# A nanobody against a Fusarium SnoaL-like protein

An aspartate lies next to a cluster of aromatic side chains in this SnoaL-like domain-containing protein from Fusarium, putting a charged hydrogen-bond acceptor beside a largely hydrophobic pocket. The binder is a 118-residue nanobody (VHH). All structures and outcomes here are computed, and no experiment backs any statement about binding.

Target sequence, possibly one domain of the protein: MLLSHLSIFLFAACGTSCTAPEPHTHDHKEDQTPANQQTYIKPLPCNAIIPAPSEQITSQRFQQFVNDFVVKKDLSGAFSLISSNYINHHPGAEDGPDAAWELLSPIWPNNTFQLRRTLFKGNFGWLNYHSSTAGEIIDKFRWENGCIVEHWDDGEVWPTAVVHEEL

Starting nanobody: QVQLQESGGGLVQAGGSLRLSCAGSGRTSSIFVTAWFRQAPGKEREFVSSIIWKDGITVYRDSVKGRFTIARDNAANAVYLQMNSLKPEDTAVYYCAAPVRSFGSAYWGQGTQVTVSS

A model of the two together, with the target as the first chain:
Amino acid sequence: MLLSHLSIFLFAACGTSCTAPEPHTHDHKEDQTPANQQTYIKPLPCNAIIPAPSEQITSQRFQQFVNDFVVKKDLSGAFSLISSNYINHHPGAEDGPDAAWELLSPIWPNNTFQLRRTLFKGNFGWLNYHSSTAGEIIDKFRWENGCIVEHWDDGEVWPTAVVHEEL
Amino acid sequence: QVQLQESGGGLVQAGGSLRLSCAGSGRTSSIFVTAWFRQAPGKEREFVSSIIWKDGITVYRDSVKGRFTIARDNAANAVYLQMNSLKPEDTAVYYCAAPVRSFGSAYWGQGTQVTVSS
């Protein structure tokens, strides 16, 4: 037989044990993030809750959004709290979350985040975090009927006293 | 207020190449990612590729990996999509987009037609 030739092919016996972690090379990038193992499913828009929930319940929903968005990187969970009637402040932007979903869902698993702080007061939530792609971010969210209906992230500063901010 | 303008589309035979450009103007310092999307007649718009401005990390749709290359030019405020080994299935209007940091919007270009003849 070819055994004398194959006695040098330790790879046949050790091929599986000598297989360096080739699967680990592929696993390193895709298995590091739970969201990458979970296919993002685009959620239904947030349904308005009528009558409007209390500030306390809305604050809990805001904390759920924060946890989903930047802690768990569960983009489906985060977007399930966004109204289809989401108001854009930029005149040339499209209404609703669809464009942001299309842009973010393919790339969200590649972001890393460090949560800094949150504040919820009245119908507004503030979220401060570091994004590996965008740097330090302060987001302001307006809530209506248990859903996010408006967002600001440009030039926002952390509020010192939200209730006295009248011009 | 970011405006995006695509260019570089056209007609090319299968196996050919095109280079698309996405030029940004206005308040471009707020752009942190630029993406390419495409929409073929009768189909939904689909993601093609993206690049993160800060560190150059790229993402590709599986069907274009190895054929398309996305790159940035910080000095020109532009992103390019080099499309090689084009197939008739790549025929679409190609859009560049830059998400606003709000969840409800992105800045979109007007699109550029790419047609790949067999």
């Amino acid at each position: 037989m070819l055994l004398s030739h194959l006695s040098i092919f330790l790879f046949a016996a050790c091929g599986t044990s000598c297989t360096a972690p080739e699967p680990h090379t592929h696993d390193h990038k895709e298995d590091q993030t739970p969201a990458n193992q979970q296919t993002y499913i685009k959620p239904l828009p947030c349904n308005a809750i009528i009558p409007a929930p209390s500030e306390q319940i809305t604050s809990q929903r805001f904390q759920q959004f924060v946890n989903d968005f930047v802690v768990k990187k569960d983009l489906s969970g985060a977007f399930s709290l966004i109204s289809s009637n989401y108001i854009n402040h930029h005149p040339g932007a499209e209404d609703g979350p669809d464009a942001a979903w299309e842009l973010l869902s393919p790339i969200w698993p590649n972001n890393t985040f460090q949560l800094r702080r949150t504040l919820f007061k009245g119908n507004f939530g503030w979220l401060n975090y570091h994004s590996s792609t965008a740097g330090e971010i302060i987001d302001k969210f307006r809530w209506e009927n248990g859903c996010i209906v408006e967002h600001w992230d440009d030039g926002e500063v952390w509020p010192t006293a939200v209730v006295h901010e009248e011009l | 207020q970011v405006q995006l303008q695509e260019s570089g589309g056209g007609l090319v035979q299968a196996g050919g190449s095109l280079r698309l450009s996405c030029a940004g103007s206005g308040r471009t310092s707020s752009i942190f990612v630029t993406a390419w999307f495409r929409q073929a007649p009768g189909k939904e718009r689909e993601f093609v590729s993206s690049i993160i401005w800060k560190d150059g990390i790229t993402v590709y749709r599986d069907s274009v990996k190895g054929r398309f290359t996305i790159a940035r030019d910080n000095a020109a405020n532009a992103v390019y999509l080099q499309m090689n080994s084009l197939k008739p299935e790549d025929t679409a209007v190609y859009y560049c987009a830059a998400p606003v940091r709000s969840f409800g919007s992105a800045y979109w270009g007007q699109g550029t037609q790419v047609t790949v003849s067999s």

Numbering is sequential along each chain, not an antibody scheme. That aspartate is the target's Asp153, which initially meets the nanobody's CDR3 at Arg101 and Ser102. The binder's Phe103 sits among target Phe65, Phe69, Phe79, Ile82, Tyr86 and Phe141. Framework residues cover the target's helical stretch from Glu102 to Pro106, while CDR1 and CDR2 reach target Thr133. Each variant is made from, and compared with, the best design so far, called the incumbent.

## CDR3 at the aromatic pocket

The variant carrying F103S and S105T in CDR3 is predicted to bind far worse. The binder's Phe103 fills the pocket, and its Ser105 hydrogen-bonds to target Asn88. Serine cannot replace a ring's hydrophobic bulk, a plausible cause, but the variant has no reliable pose and the substitutions cannot be separated.

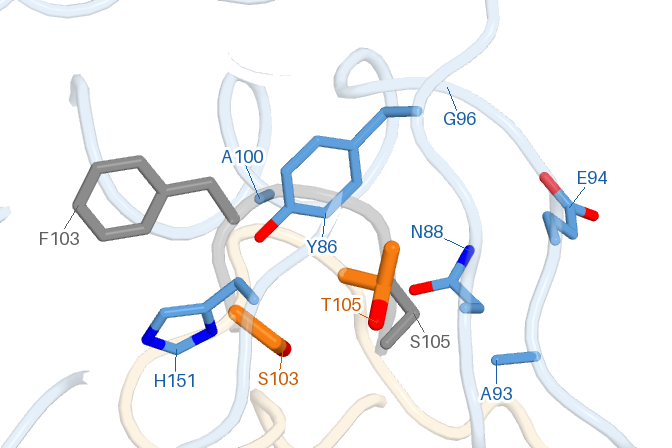
F103S and S105T laid onto the earlier pose near target Tyr86, Asn88 and His151, with old side chains gray, new ones orange and target residues blue. Throughout, dashed lines are the polar contacts of just the one model drawn; the text follows the consensus of the predictions, so the two can differ.

P99I with F103R, both in CDR3, also comes out far behind in the prediction. The binder's Pro99 rests on target Leu103, a contact isoleucine could in principle keep, whereas arginine brings a charge to a position surrounded by phenylalanines. That mismatch is an inference, since no dependable pose emerges.

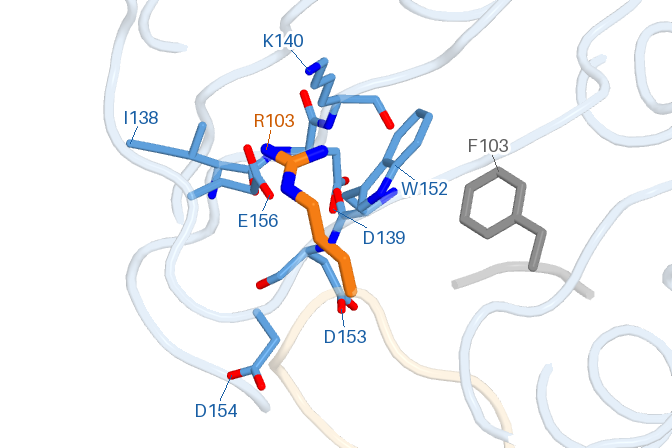
F103R laid onto the earlier pose, with target Asp139, Trp152 and Asp153.

## CDR2 and the CDR3 residues near Asp153

D55T in CDR2 is predicted to be harmless, with no clear gain either. Neither aspartate nor threonine holds a steady contact with the target. The pose moves, bringing binder Ile57 against target Ala35 and binder Val59 against target Pro106, but the starting design remains the incumbent.

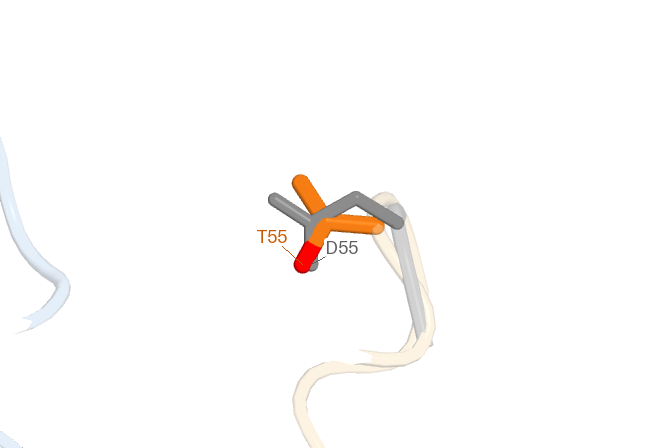
D55T with the old binder laid onto the new pose and no target residue close enough to draw.

S102T in CDR3 is computed to be unfavorable. The binder's Ser102 hydrogen-bonds through its backbone to target Asp153. Threonine keeps the hydroxyl but branches next to the backbone, which may disturb the loop; the model cannot place this variant with confidence.

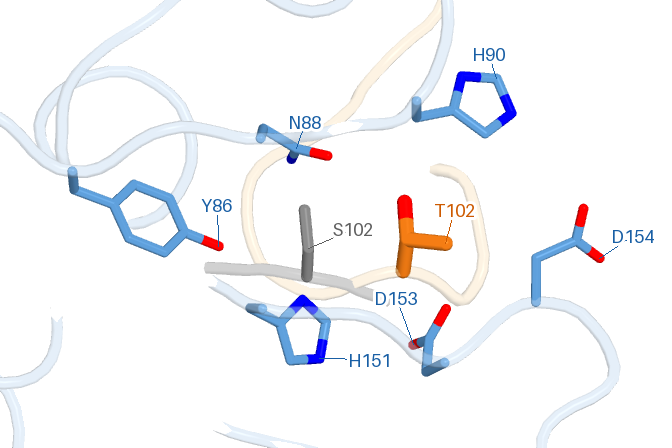
S102T with target Tyr86, His151 and Asp153.

With S50M and V59L in CDR2, the nanobody is predicted to bind worse. Its Ser50 only grazes target Ile107, and its Val59 brushes target Pro106 and Asn110. Larger side chains might fill these gaps or crowd them, and without a trustworthy pose the cause stays open.

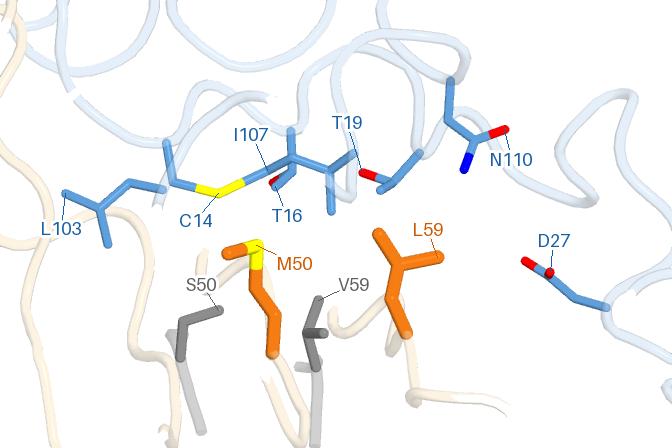
V59L and S50M with target Leu103, Ile107 and Asn110.

The CDR3 pair P99W and R101Q is predicted to be harmful. It replaces the proline on target Leu103 with a bulky indole and removes the arginine that hydrogen-bonds to the backbone of target Asp153. The pose is uncertain, so neither substitution can take the blame.

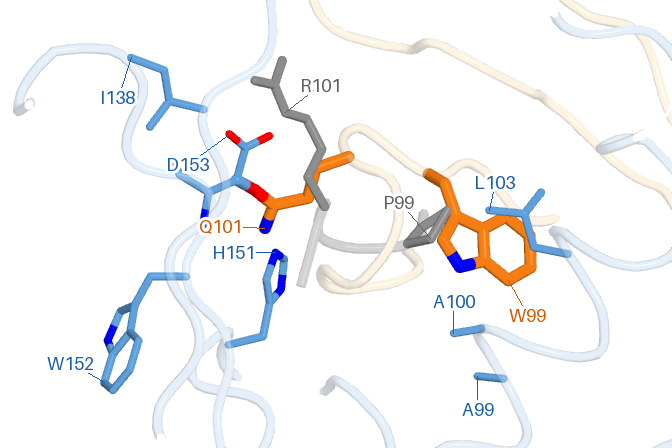
R101Q and P99W with target Leu103, Trp152 and Asp153.

R101L together with F103Y comes out behind in the prediction, again without a settled pose. Leucine cannot make the arginine's side-chain hydrogen bond, and tyrosine adds a hydroxyl to the ring in the pocket. That hydroxyl may lack room or a partner, though it is never tested alone.

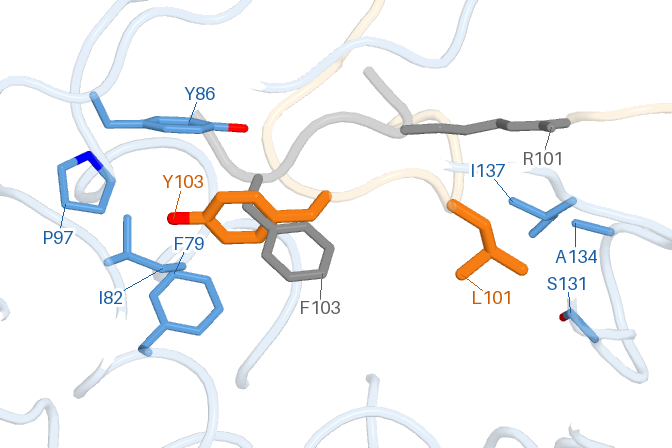
F103Y and R101L with target Phe79, Ile82, Tyr86 and Ile137.

R101G on its own is predicted to bind better and becomes the incumbent. The arginine's hydrogen bond and packing at target Asp153 disappear, and glycine makes only glancing contact. Its neighbors gain: binder Ser102 now hydrogen-bonds to target Asp139 and binder Ser105 to target Asp153, although Ser105 leaves target Ala93. A small, flexible residue seems to let the loop settle, and the arginine's hydrogen bond is evidently dispensable in the model.

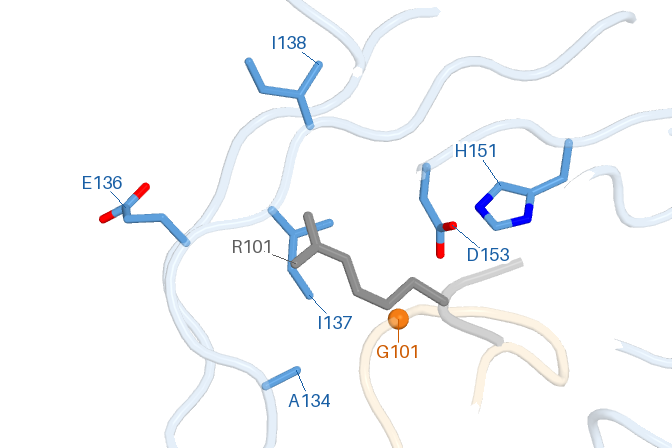
R101G with target Ala134, Ile137 and Asp153.

## CDR3 along the helix and the pocket rim

P99M is computed to be favorable and joins Gly101 in the incumbent. Methionine packs on target Leu103 and Ile107, as proline does in the previous incumbent. The pose shifts, and binder Tyr107 reaches target Gly92, while binder Ile57 loses target Asn110 and binder Ser102 loses a hydrogen bond to target Tyr129. The contacts alone do not explain the gain; a flexible, unbranched side chain may fit the helix more closely.

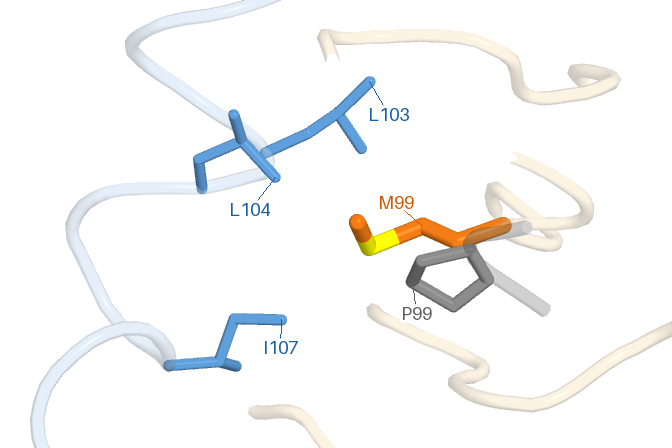
P99M with target Leu103, Leu104 and Ile107.

G104Q in CDR3 is predicted to bind far worse. Glycine lies lightly against target Asn88, Ala100 and their neighbors, whereas glutamine packs on target Tyr86 and His151 and hydrogen-bonds to Asn88, His151 and Asp153. But the pose moves, binder Phe103 and Ser105 lose their hydrogen bonds to Asn88, and binder Met99 leaves target Ile107. The new side chain appears to win its contacts at its neighbors' expense.

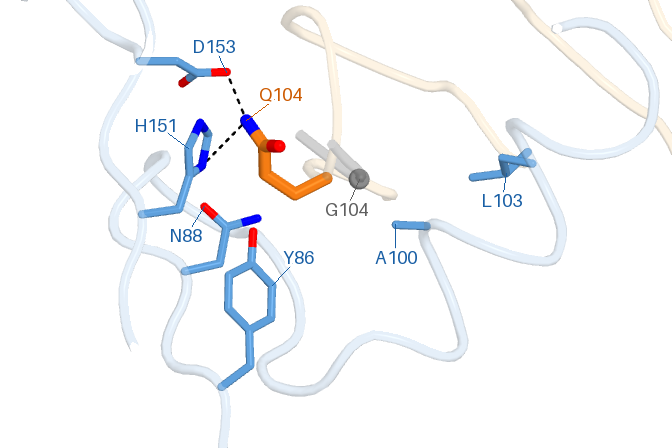
G104Q with target Tyr86, Asn88, His151 and Asp153.

I52S in CDR2, combined with G101L in CDR3, is predicted to be harmful. Serine keeps little of the isoleucine's packing on target Thr133. Leucine gains contact with target His90, Asp153 and Asp154, but in the shifted pose the backbone hydrogen bonds from binder Ser102 to target Asp153 and from binder Phe103 to target Tyr86 are gone. Either lost packing or a crowded loop could be responsible.

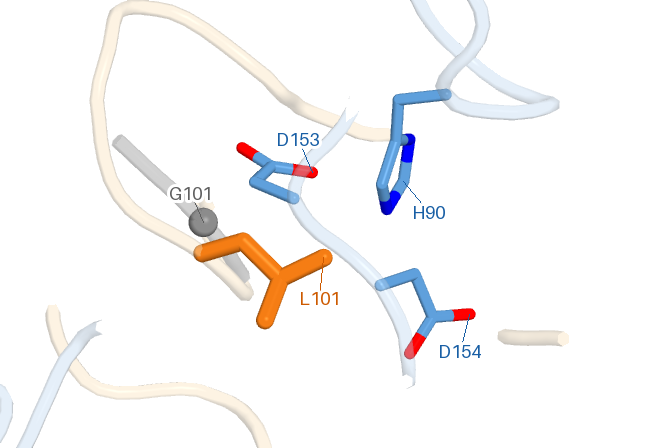
G101L with target His90, Asp153 and Asp154.

The CDR3 variant with S105A and Y107L comes out behind in the prediction. Alanine still touches target His90 but lacks the hydroxyl that bonds to target Asn88 and Asp153. Leucine keeps the tyrosine's contact with target Gly92 and loses His90. As the pose moves, binder Ser102 gains a hydrogen bond to Asp153 and binder Phe103 loses its bond to target Tyr86. Both substitutions thin the contacts at the rim, so both may contribute.

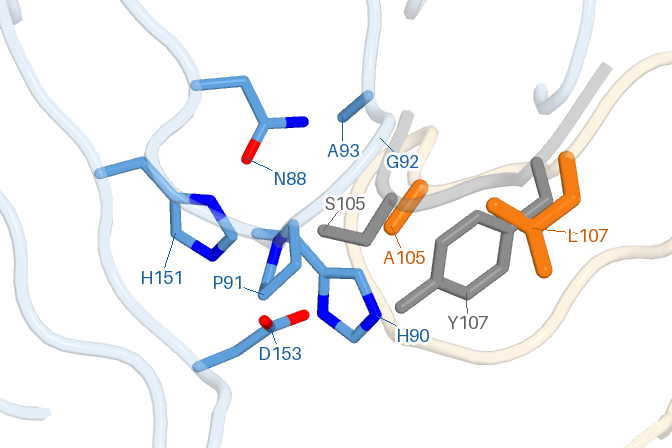
S105A and Y107L with target Asn88, His90, Gly92 and Asp153.

For F103L with A106Q, both in CDR3, the computed effect is strongly unfavorable. Leucine reaches most of the same pocket residues, but no longer packs on target Tyr86 or bonds through its backbone to target Asn88. Glutamine adds target Ala99 to the alanine's contact with target Leu103. The pose shifts, and binder Ser102 loses its backbone bond to target Asp153. Leucine may fill the pocket less well than a flat ring, or glutamine may displace the loop.

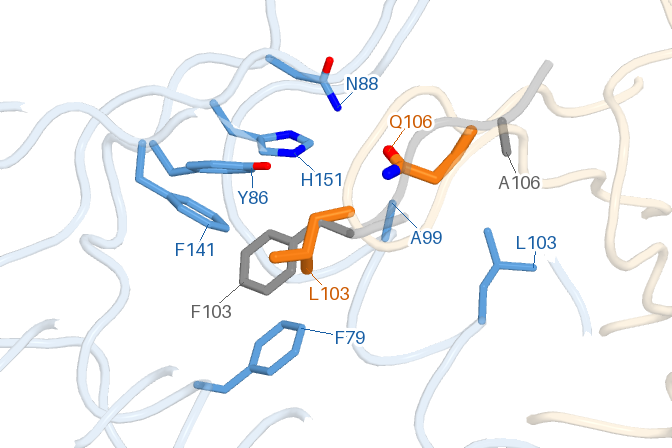
F103L and A106Q with target Phe79, Tyr86, Leu103 and Phe141.

K54H in CDR2 and S105Y in CDR3 together are predicted to bind far worse. The binder's Lys54 only skims target Ser132, while its Ser105 bridges target Asn88 and Asp153. A tyrosine hydroxyl sits too far from the backbone to copy that bridge easily, making it the likelier cause, but no credible pose is available to check.

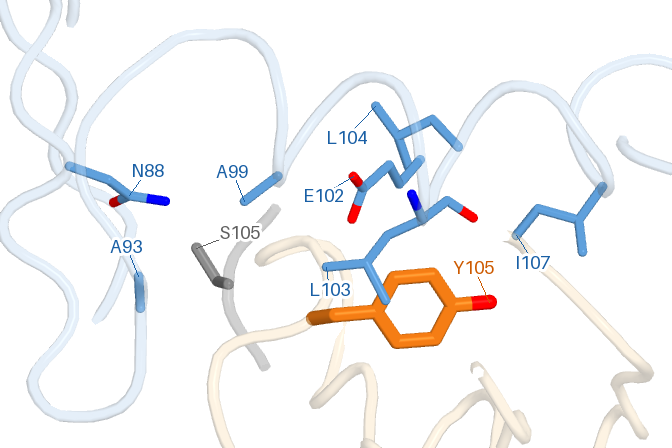
S105Y laid onto the earlier pose, with target Asn88, Ala93 and Leu103.

## Around the target's Tyr129 and Thr133

S102H in CDR3 comes out far behind in the prediction. Serine hydrogen-bonds to target Asp139 and, through its backbone, to Asp153. Histidine instead packs on target Trp108, Ala134 and Ile137 and hydrogen-bonds to target Tyr129, Ser131 and Thr133. In the altered pose, binder Ala106 and the binder's own Trp108 leave target Leu103, and binder Met99 leaves target Ile107. Despite some new contacts elsewhere, this looser hold on the helix may account for the loss.

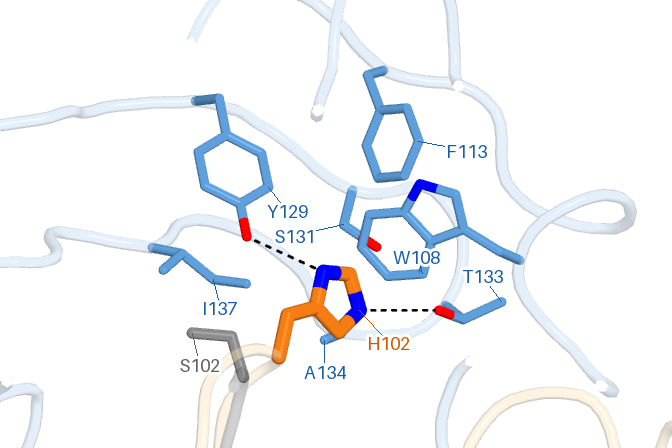
S102H with target Trp108, Tyr129, Ser131, Thr133 and Ile137.

D55N in CDR2 paired with S102H is predicted to bind far better, and both enter the incumbent. Histidine again gives up the serine's bonds, but here it packs among target Phe69, Leu104, Phe113, Tyr129 and Ile137 and hydrogen-bonds to Tyr129. The hold on target Leu103 survives the shift in pose. Binder Met99 gains target Leu104 and binder Ile52 gains target Asn110, while binder Phe103 loses target Ile82 and binder Tyr107 loses target Gly92.

Only D55N separates this variant from the previous one, yet the binder's residue 55 has no steady target contact as either aspartate or asparagine. Its effect is unexplained by contacts, and the gain belongs to the pair.

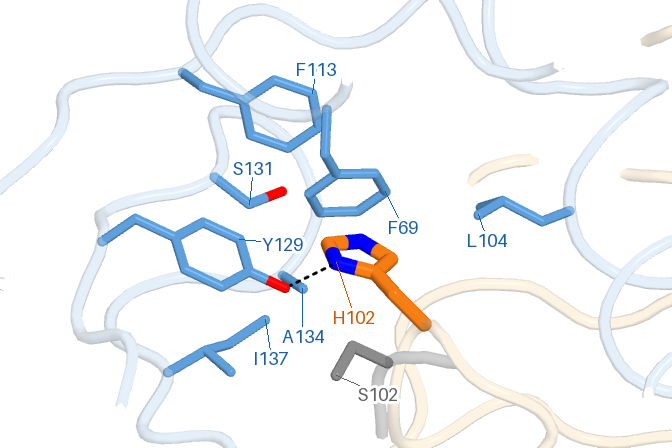
S102H with target Phe69, Leu104, Phe113, Tyr129 and Ile137.

I52T in CDR2 is computed to be unfavorable. Isoleucine packs on target Asn110 and Thr133, whereas threonine keeps only Thr133. Binder Met99 also loses target Leu104, and new contacts from binder His102, Phe103 and Tyr107 do not compensate. As with the serine tried earlier, a smaller polar residue probably covers this patch less well.

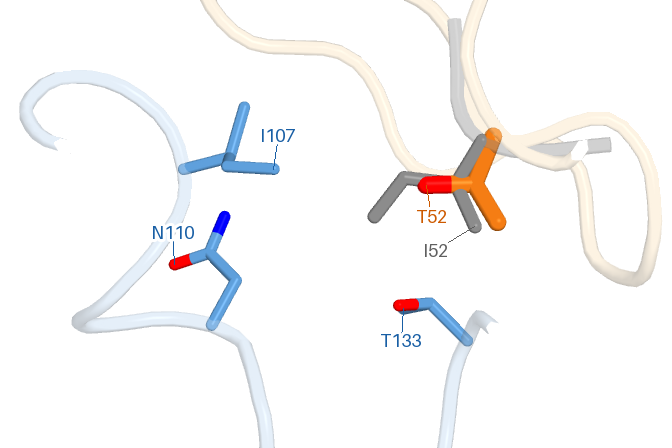
I52T with target Ile107, Asn110 and Thr133.

## The whole interface

The best design overall carries D55N, P99M, R101G and S102H. It is predicted to bind far better than the start, with a confidently modelled interface.

Final nanobody: QVQLQESGGGLVQAGGSLRLSCAGSGRTSSIFVTAWFRQAPGKEREFVSSIIWKNGITVYRDSVKGRFTIARDNAANAVYLQMNSLKPEDTAVYYCAAMVGHFGSAYWGQGTQVTVSS

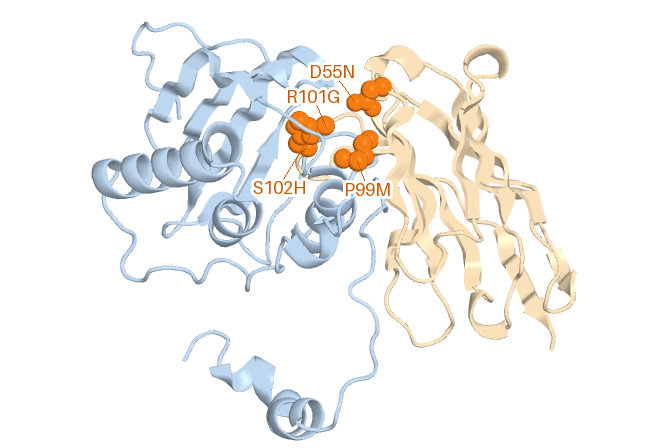
The final complex, with the target pale blue, the binder pale orange and side chains that differ from the start as orange spheres.

The predictions favor a CDR3 that places two rings in the target's hydrophobic pocket: Phe103 against target Phe65, Phe69, Phe79 and Phe141, and His102 against target Phe113 and Tyr129. Every replacement of Phe103 falls behind, though each comes with a second substitution. His102 is favored only alongside the binder's Asn55, so the two are best kept together.

Around those rings, the models prefer small binder residues: glycine at 101 and 104, and serine at 105 to bridge target Asn88 and Asp153. Hydrophobic cover is favored on target Leu103 and Leu104, supplied by binder Met99 with help at Leu103 from Phe37, Ala106 and Trp108, and on target Asn110 and Thr133, supplied by binder Ile52. The framework's Arg45 forms salt bridges with target Glu94 and Glu102, though its contribution is untested.

The predictions argue against bulk at binder positions 101 and 104, shrinking the side chain at 52, and new contacts that cost the loop its hydrogen bonds to target Tyr86 and Asn88 or its hold on target Leu103.